# Reshaping a nanobody against alpha-ribazole phosphatase

Our target is alpha-ribazole phosphatase from Thiotrichaceae. The site we are looking at combines helical surfaces, several loops and a little strand.

The target sequence: MQIHLIRHTTPDIATGLCYGQSDVPLASSFLTEKNLILKQLDSEYDAVFSSPLSRCTQLAQQIPTQDYQTDARLLEMDFGAWELQNWNDIEQLNCWMSDFVNIRVESGESFMEMYQRVVAFIEELLANPYQKVAIVTHAGVIRIFWAWILEIPLQNVFRLHVGYGEIYRLNLSRQKEYCSIGLI

The starting binder, a nanobody of 124 residues: QVKLEESGGGLVQAGGSLRLSCAASERISSGYIVAWFRQAPGAEREFVAVINWGSGSTYYADSVKGRFTISRDNAKVTVYLQMNNLKREDTAVYFCAVGYDGGPPRMRLIYLYWGQGTQVTVSS

The predicted pose of the binder on its target:
């Protein structure tokens, strides 16, 4: 299955705020970023999936398909009680940064829990007869796709840099040895 | 492949001021952040301040808030750190870094490119 995996465009949010599943708006550059992304995509997809957050749905609705769906397993990490706080005001931040894979944020999730829900989405997706799919989602989800294909230790996923509006081309199979990552 | 060059460091007396510059070799995308970090002898590199290149939104470490100001000049592709009311504890090598917004500003792993640093020494 060919996957075109897309990070949403630039958000309009103050630098240093923590956000994951909070529904934040897009920057005024959306139309320009969207047009550049659409020029790099194919003219038709068998299905399009997105995170249900508006920063993903606004782009995903523009991608040509007869089968568009949102899926909550494509949400960014739930930072729970930390959502919309300044990162510097989070007393637990250093502890969390030492083991973000296993430490659950209060009223949120751990990165391991996020990994499990994204992998469940991948496995369900691959049960379908789709040949070409586009997915509009978040940086954390994209890192999980790469970590799943490459068997990267989850504590190292931040070494994978994911830019706004970037497109990642993947080939996924139920047999992981046939999965591959293409160059942009 | 952004190259960063810091300048404007030097020796200054306590209570004095310095202005650091970080010149980038290429245009910085509106989705990037530019930060200042510092490293005192025998210490770990610590976050000082960050600016979002597109929006101009800023964020500061508590230890420098109200004394330091980060700014940018889009035409010169340059970031500045205005340091006022300098203290002995501000003595460090100051580094410029470019990365993506989307994680804790003090998390060094979110920064792609680093400058070589400029020395700031505050004498009593």
């Amino acid at each position: 299955m060919q996957i075109h995996l897309i990070r949403h465009t630039t958000p309009d949010i103050a630098t240093g705020l923590c956000y994951g599943q909070s529904d934040v708006p897009l920057a005024s550059s959306f139309l320009t970023e969207k047009n550049l992304i659409l020029k790099q995509l194919d003219s038709e997809y068998d299905a399009v999936f997105s995170s249900p957050l508006s920063r993903c749905t606004q782009l995903a609705q523009q991608i040509p398909t007869q089968d568009y769906q949102t899926d909550a397993r494509l949400l960014e990490m739930d930072f729970g009680a930390w959502e919309l706080q300044n990162w510097n005001d989070i007393e637990q931040l250093n502890c969390w940064m030492s083991d973000f894979v296993n430490i659950r944020v209060e009223s949120g999730e751990s990165f391991m829990e996020m990994y499990q829900r994204v992998v469940a989405f991948i496995e369900e997706l691959l049960a379908n007869p789709y040949q070409k799919v586009a997915i509009v989602t978040h940086a954390g989800v994209i890192r999980i796709f790469w970590a799943w294909i490459l068997e990267i230790p989850l504590q190292n996923v931040f070494r994978l840099h994911v830019g706004y509006g970037e497109i990642y081309r993947l080939n996924l199979s139920r047999q992981k040895e046939y999965c591959s990552i293409g160059l942009i | 492949q952004v190259k960063l060059e810091e300048s404007g460091g030097g020796l200054v007396q306590a209570g004095g001021s310095l202005r650091l510059s970080c010149a980038a070799s290429e245009r910085i995308s509106s989705g990037y952040i530019v930060a200042w970090f510092r490293q005192a002898p025998g210490a770990e590199r610590e976050f000082v301040a960050v600016i979002n290149w597109g929006s101009g939104s800023t964020y500061y470490a508590d230890s420098v808030k109200g004394r330091f100001t980060i700014s940018r000049d889009n035409a010169k592709v340059t970031v500045y750190l205005q340091m006022n009311n300098l203290k002995r504890e501000d003595t460090a090598v100051y580094f410029c870094a470019v990365g993506y917004d989307g994680g804790p500003p003090r998390m060094r792993l979110i920064y792609l490119y680093w400058g070589q640093g400029t020395q700031v020494t505050v004498s009593s």

Numbering runs sequentially along each chain, with no antibody scheme. Every structure and outcome here is computed, not measured. In each round, a script swaps binder residues in the parent, our best design up to that point.

## Round 1: Y59R

We begin in the binder's CDR2. Tyr59 lies against the target's Thr15, Gly16, Asn86 and Asn88, hydrogen-bonding to the backbone and side chain of Asn88. Y59R is predicted to make the nanobody bind worse. No reliable pose emerges, perhaps because flexible, charged arginine cannot replace a flat ring with a well-placed hydroxyl.

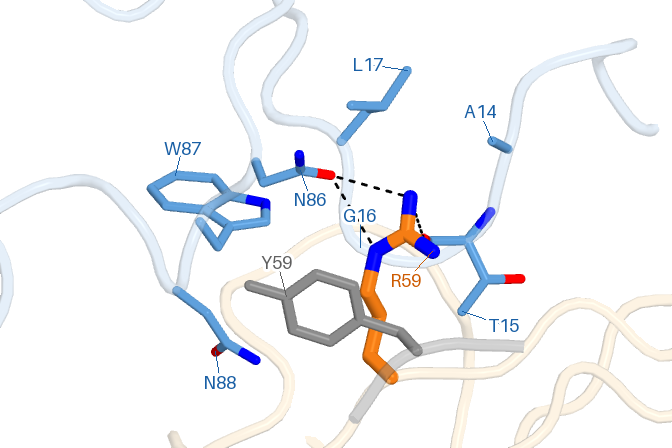
Y59R near Thr15, Gly16 and Asn88, with the old side chain gray, the new one orange and target residues blue. Only one of the repeated predictions is pictured each time, with dashes for its possible hydrogen bonds; the text goes by what most predictions agree on, which may be fewer bonds.

## Round 2: G31N + S57T + R106L

Gly31, in CDR1, grazes the target's Tyr164, while Ser57, in CDR2, hydrogen-bonds to its Thr15 backbone. Arg106, in CDR3, rests on target Leu93 and hydrogen-bonds to Asn94. This variant shows much poorer predicted binding, and its placement is uncertain. Leucine cannot make that bond to Asn94, but any of the swaps could be responsible.

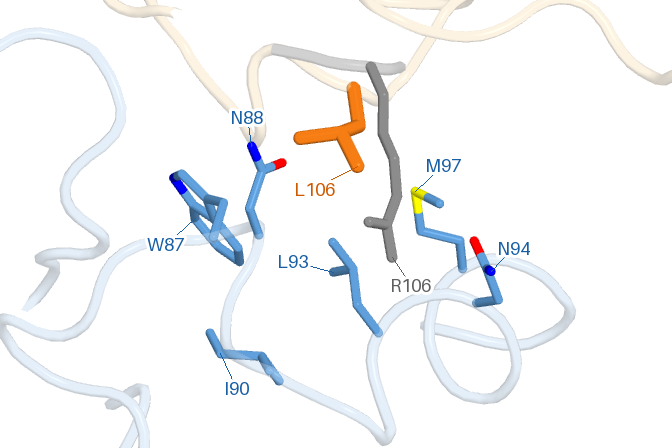
R106L near the target's Leu93, Asn94 and Met97.

## Round 3: G31N + G54R + L109G

G31N returns with company. Gly54, in CDR2, has no lasting target contact, and Leu109, in CDR3, hydrogen-bonds through its backbone to target His161. In our computational screen, the combination weakens binding sharply, leaving no trustworthy pose. Adding and removing glycines may disturb the loops' shapes.

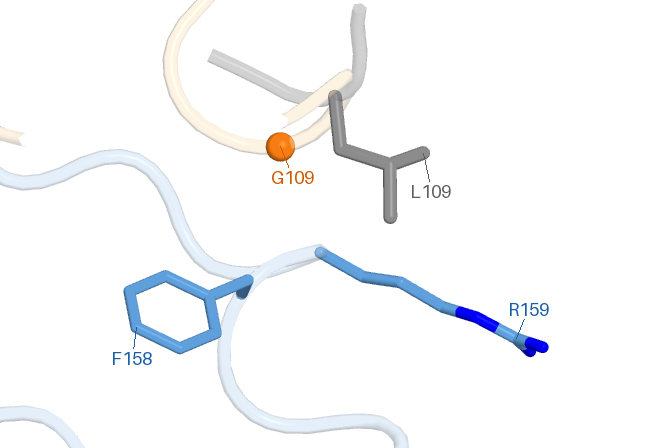
L109G near the target's Phe158 and Arg159.

## Round 4: Y100L + I110L

Both positions are in CDR3. Tyr100 contacts the target's Gly163 and hydrogen-bonds to Glu166, while Ile110 just brushes His161. Against the parent, the pair is predicted to give a better binder, so we keep it.

Leu100 now sits against target His161, Val162 and Gly163, and Leu110 reaches Phe158. The added nonpolar contact may outweigh the lost hydrogen bond, though we cannot divide the credit.

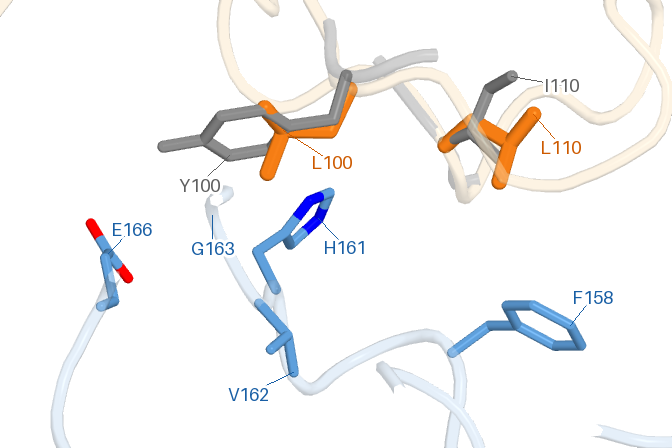
Y100L + I110L near the target's Phe158, His161, Val162 and Gly163.

## Round 5: D101P + L112E

We stay in CDR3. In the new parent, Asp101 only skims the target's Arg7, Thr15 and Tyr164, and Leu112 leans on His161. The binder bearing these swaps is expected to stick better, and it becomes the parent.

Pro101 settles against target Tyr164, and its backbone hydrogen-bonds to Arg7. Glu112 keeps the His161 contact, while the binder's Pro105 loses touch with Gly16. Proline may stiffen the loop usefully, but neither swap is tested alone.

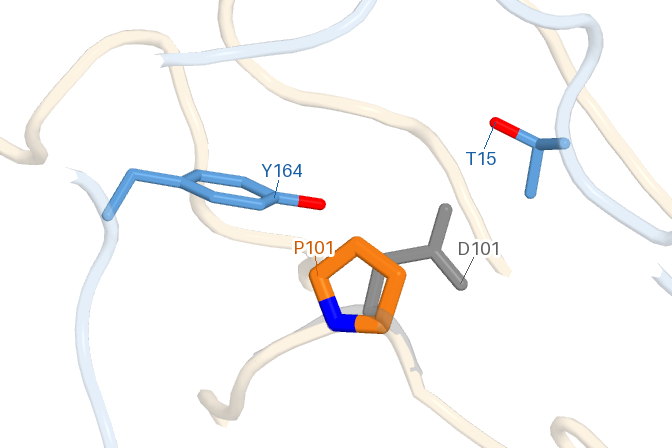
D101P near the target's Thr15 and Tyr164.

## Round 6: L110Y + Y111P

In CDR3, Leu110 rests on the target's Phe158, and Tyr111 hardly meets His161. Compared with the parent, this variant shows a large predicted loss of affinity, with no dependable pose. Tyrosine may be too bulky beside Phe158, or proline may distort the backbone here.

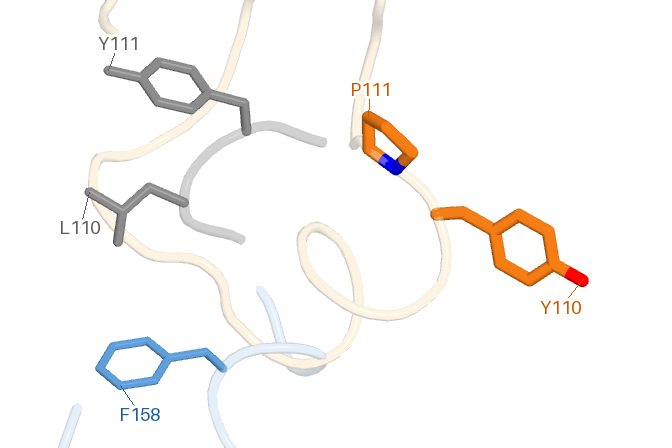
L110Y + Y111P laid onto the parent's pose, near the target's Phe158.

## Round 7: P104W

Pro104, in CDR3, nestles among the target's Trp87, Leu93, Trp96 and Met97. P104W is predicted to make the nanobody bind far worse, and the complex no longer takes a clear shape. That patch is hydrophobic, but it probably suits a compact ring and lacks room for tryptophan.

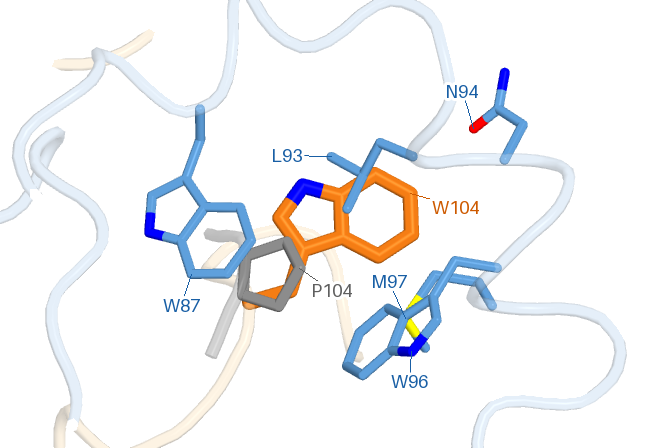
P104W near the target's Trp87, Leu93, Trp96 and Met97.

## Round 8: G102D

Gly102, also in CDR3, has only a glancing contact with the target's Phe158. The G102D variant shows better predicted binding, and we carry it forward.

Asp102 forms salt bridges with target Arg7 and Arg143, and also lies against Arg143, while the binder's Pro101 gives up its backbone bond to Arg7. Here we have an isolated swap, and the likely explanation is a negative charge meeting a positive patch.

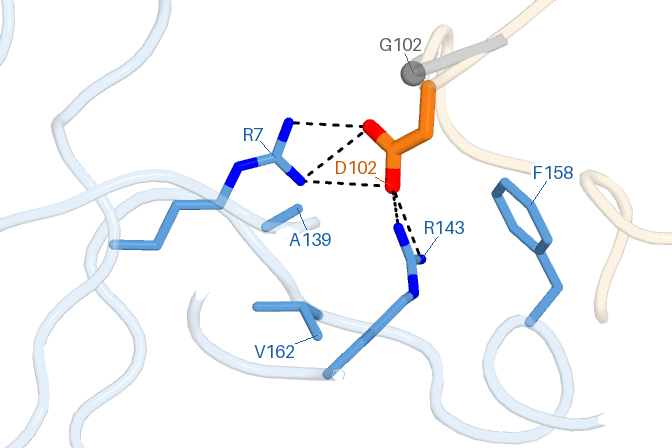
G102D near the target's Arg7, Arg143 and Phe158.

## Round 9: G31P + R106K

Gly31 now grazes the target's Thr10 and Tyr164, and Arg106 still engages Leu93 and Asn94. Our screen predicts that these swaps weaken binding.

Yet Pro31 contacts target Tyr164, and Lys106 keeps both Leu93 and the Asn94 hydrogen bond while adding Met97. The contacts do not explain the loss.

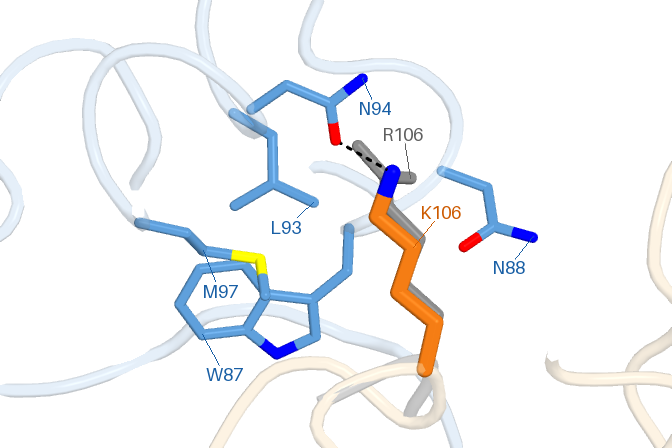
R106K near the target's Leu93, Asn94 and Met97.

## Round 10: Y59W + Y111S

Tyr59 holds the target's Asn88 and its surroundings, whereas Tyr111 scarcely touches His161. Against the parent, the pair is predicted to give a much poorer binder, with no settled pose. Tryptophan is aromatic but larger and lacks the hydroxyl, so it may fit badly. The serine could contribute too.

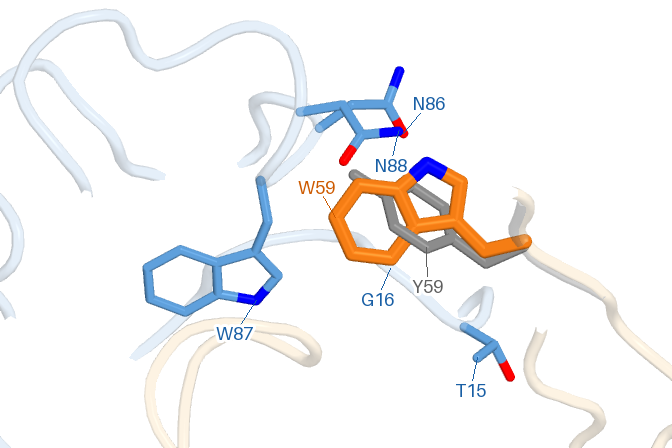
Y59W laid onto the parent's pose, near the target's Thr15, Gly16 and Asn88.

## Round 11: D102R + P105Y

Asp102 pairs with the target's Arg7 and Arg143, and Pro105, further along CDR3, sits on Trp87. The binder bearing these swaps is expected to stick far less well, and it cannot be placed with confidence. Arginine facing arginines should be repelled, although replacing the proline may also deform the loop.

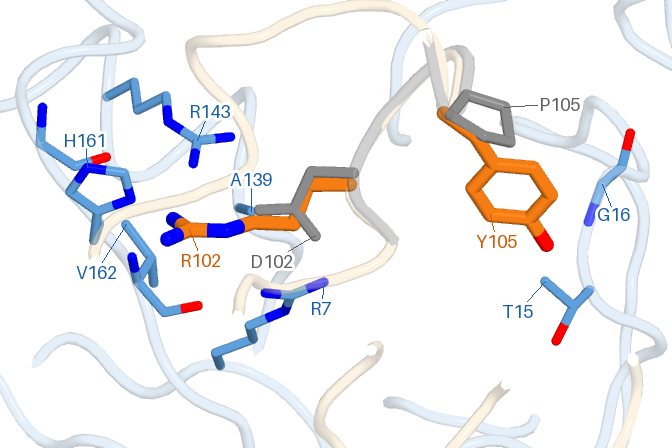
D102R + P105Y laid onto the parent's pose, near the target's Arg7, Gly16 and Arg143.

## Round 12: Y59F + G103S

Tyr59 hydrogen-bonds to the target's Asn88, and the backbone of Gly103, in CDR3, does so to Trp87. Compared with the parent, this variant shows a predicted loss of affinity.

Phe59 stays against target Thr15, Gly16 and Asn88, but loses the hydrogen bonds and the Asn86 contact. Ser103 touches Phe158 and drops the Trp87 bond. Either loss could matter, and the hydroxyl is something every replacement at 59 lacks.

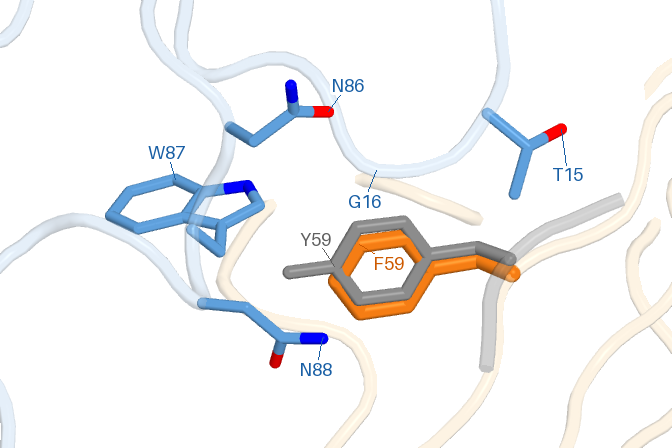
Y59F near the target's Thr15, Gly16, Asn86 and Asn88.

## Round 13: Y32E + I33D + L100Y

In CDR1, Tyr32 brushes the target's Gly163 and Ile33 makes no persistent contact. Leu100 by now rests on target Tyr164. Together, the swaps are predicted to make the nanobody bind better, giving us a new parent.

Asp33 hydrogen-bonds to target Thr15, while Glu32 has no steady partner. The restored Tyr100 spans Val162, Gly163 and Tyr164, and the binder's Pro105 regains Gly16. The new bond and broader packing may both help. Notice that leucine and tyrosine at 100 have each appeared in an improved design, so neither is clearly superior.

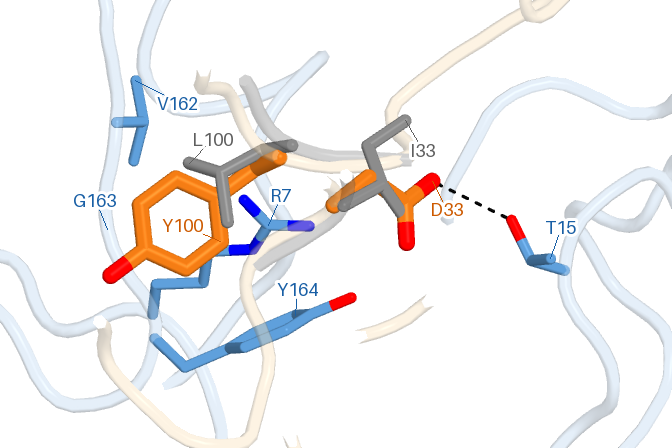
L100Y + I33D near the target's Thr15, Val162, Gly163 and Tyr164.

## Round 14: D33I + M107G

Asp33 bonds to the target's Thr15, and Met107, in CDR3, lies against Met97 and Phe158. This variant shows poorer predicted binding.

Ile33 finds no lasting partner, and Gly107 only skims target Met97. A hydrogen bond and hydrophobic packing disappear together, and either could account for the decline.

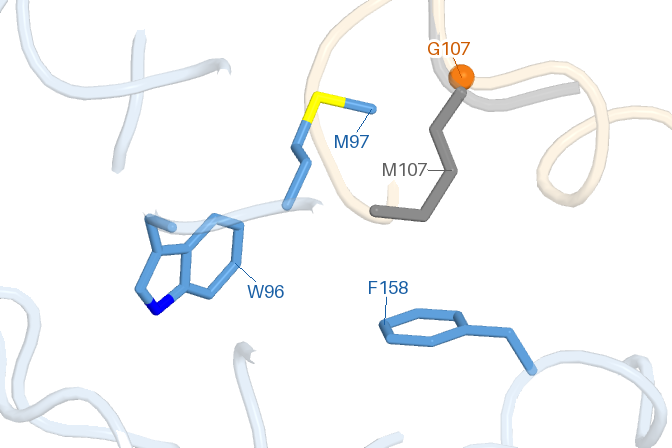
M107G near the target's Trp96, Met97 and Phe158.

## Round 15: G31F

Gly31 still sits lightly beside the target's Thr10 and Tyr164. In our computational screen, G31F weakens binding greatly.

Phe31 does press against both residues, but the binder's Asp33 and Ser57 lose their hydrogen bonds to target Thr15. The ring seems to gain local contact by shifting other parts of the interface.

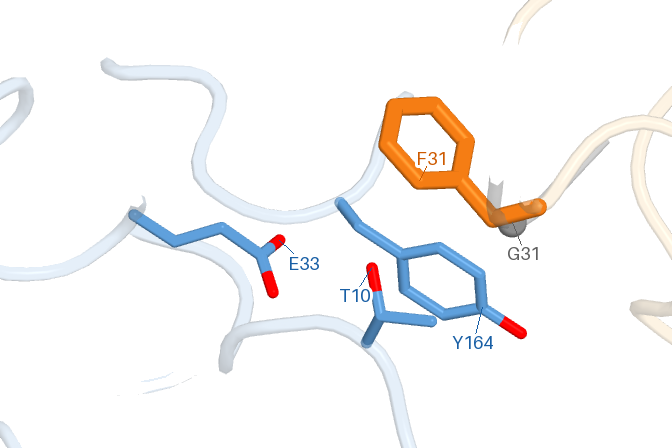
G31F near the target's Thr10, Glu33 and Tyr164.

## Round 16: G31M + P104W

Gly31 lies at the fringe near target Thr10 and Tyr164, and Pro104 occupies the patch around Trp87 and Trp96. Against the parent, the pair is predicted to give a far poorer binder, without a credible pose. P104W alone did much the same to an earlier parent, so we learn little about methionine.

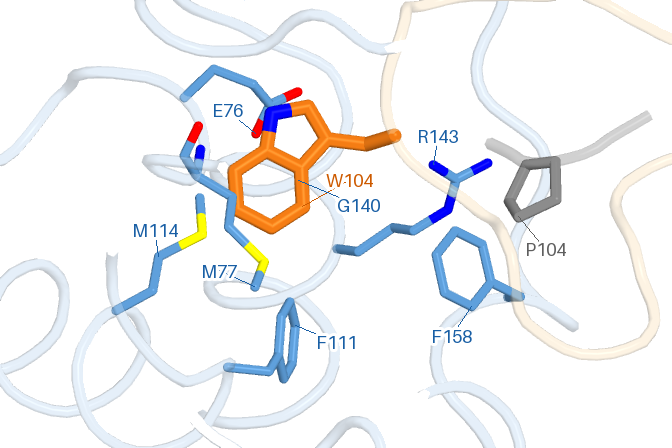
P104W laid onto the parent's pose, with the target's Met77, Phe111, Arg143 and Phe158.

## What this target wants

The best design is the one from round 13, carrying Y32E + I33D + D101P + G102D + I110L + L112E. It is predicted to bind far better than the start, with a confidently modelled interface.

Its sequence: QVKLEESGGGLVQAGGSLRLSCAASERISSGEDVAWFRQAPGAEREFVAVINWGSGSTYYADSVKGRFTISRDNAKVTVYLQMNNLKREDTAVYFCAVGYPDGPPRMRLLYEYWGQGTQVTVSS

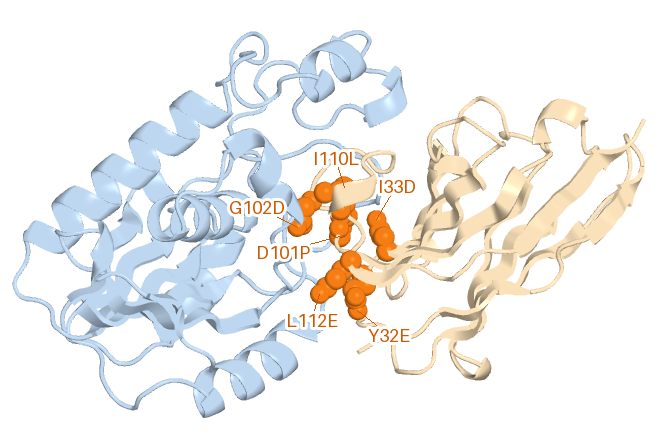
The final complex, with the target pale blue, the binder pale orange and side chains that differ from the start as orange spheres.

The predictions favor an interface carried mainly by CDR3. They favor aspartate at binder position 102, facing the target's Arg7 and Arg143, and compact proline at 104, in the hydrophobic patch around Trp87. With less certainty, because the swaps came in groups, they favor proline at 101 against target Tyr164, and nonpolar Met107 and Leu110 against Phe158. Position 100 accepts leucine or tyrosine.

Outside CDR3, they favor tyrosine at 59, with its hydroxyl bonding to target Asn88, and probably short polar side chains, Asp33 and Ser57, bonding to Thr15.

They argue against bulk at 104, positive charge at 102 and replacing Tyr59. Position 31 looks best left as glycine, since every variant that changes it is predicted to bind worse, even when it gains contact there.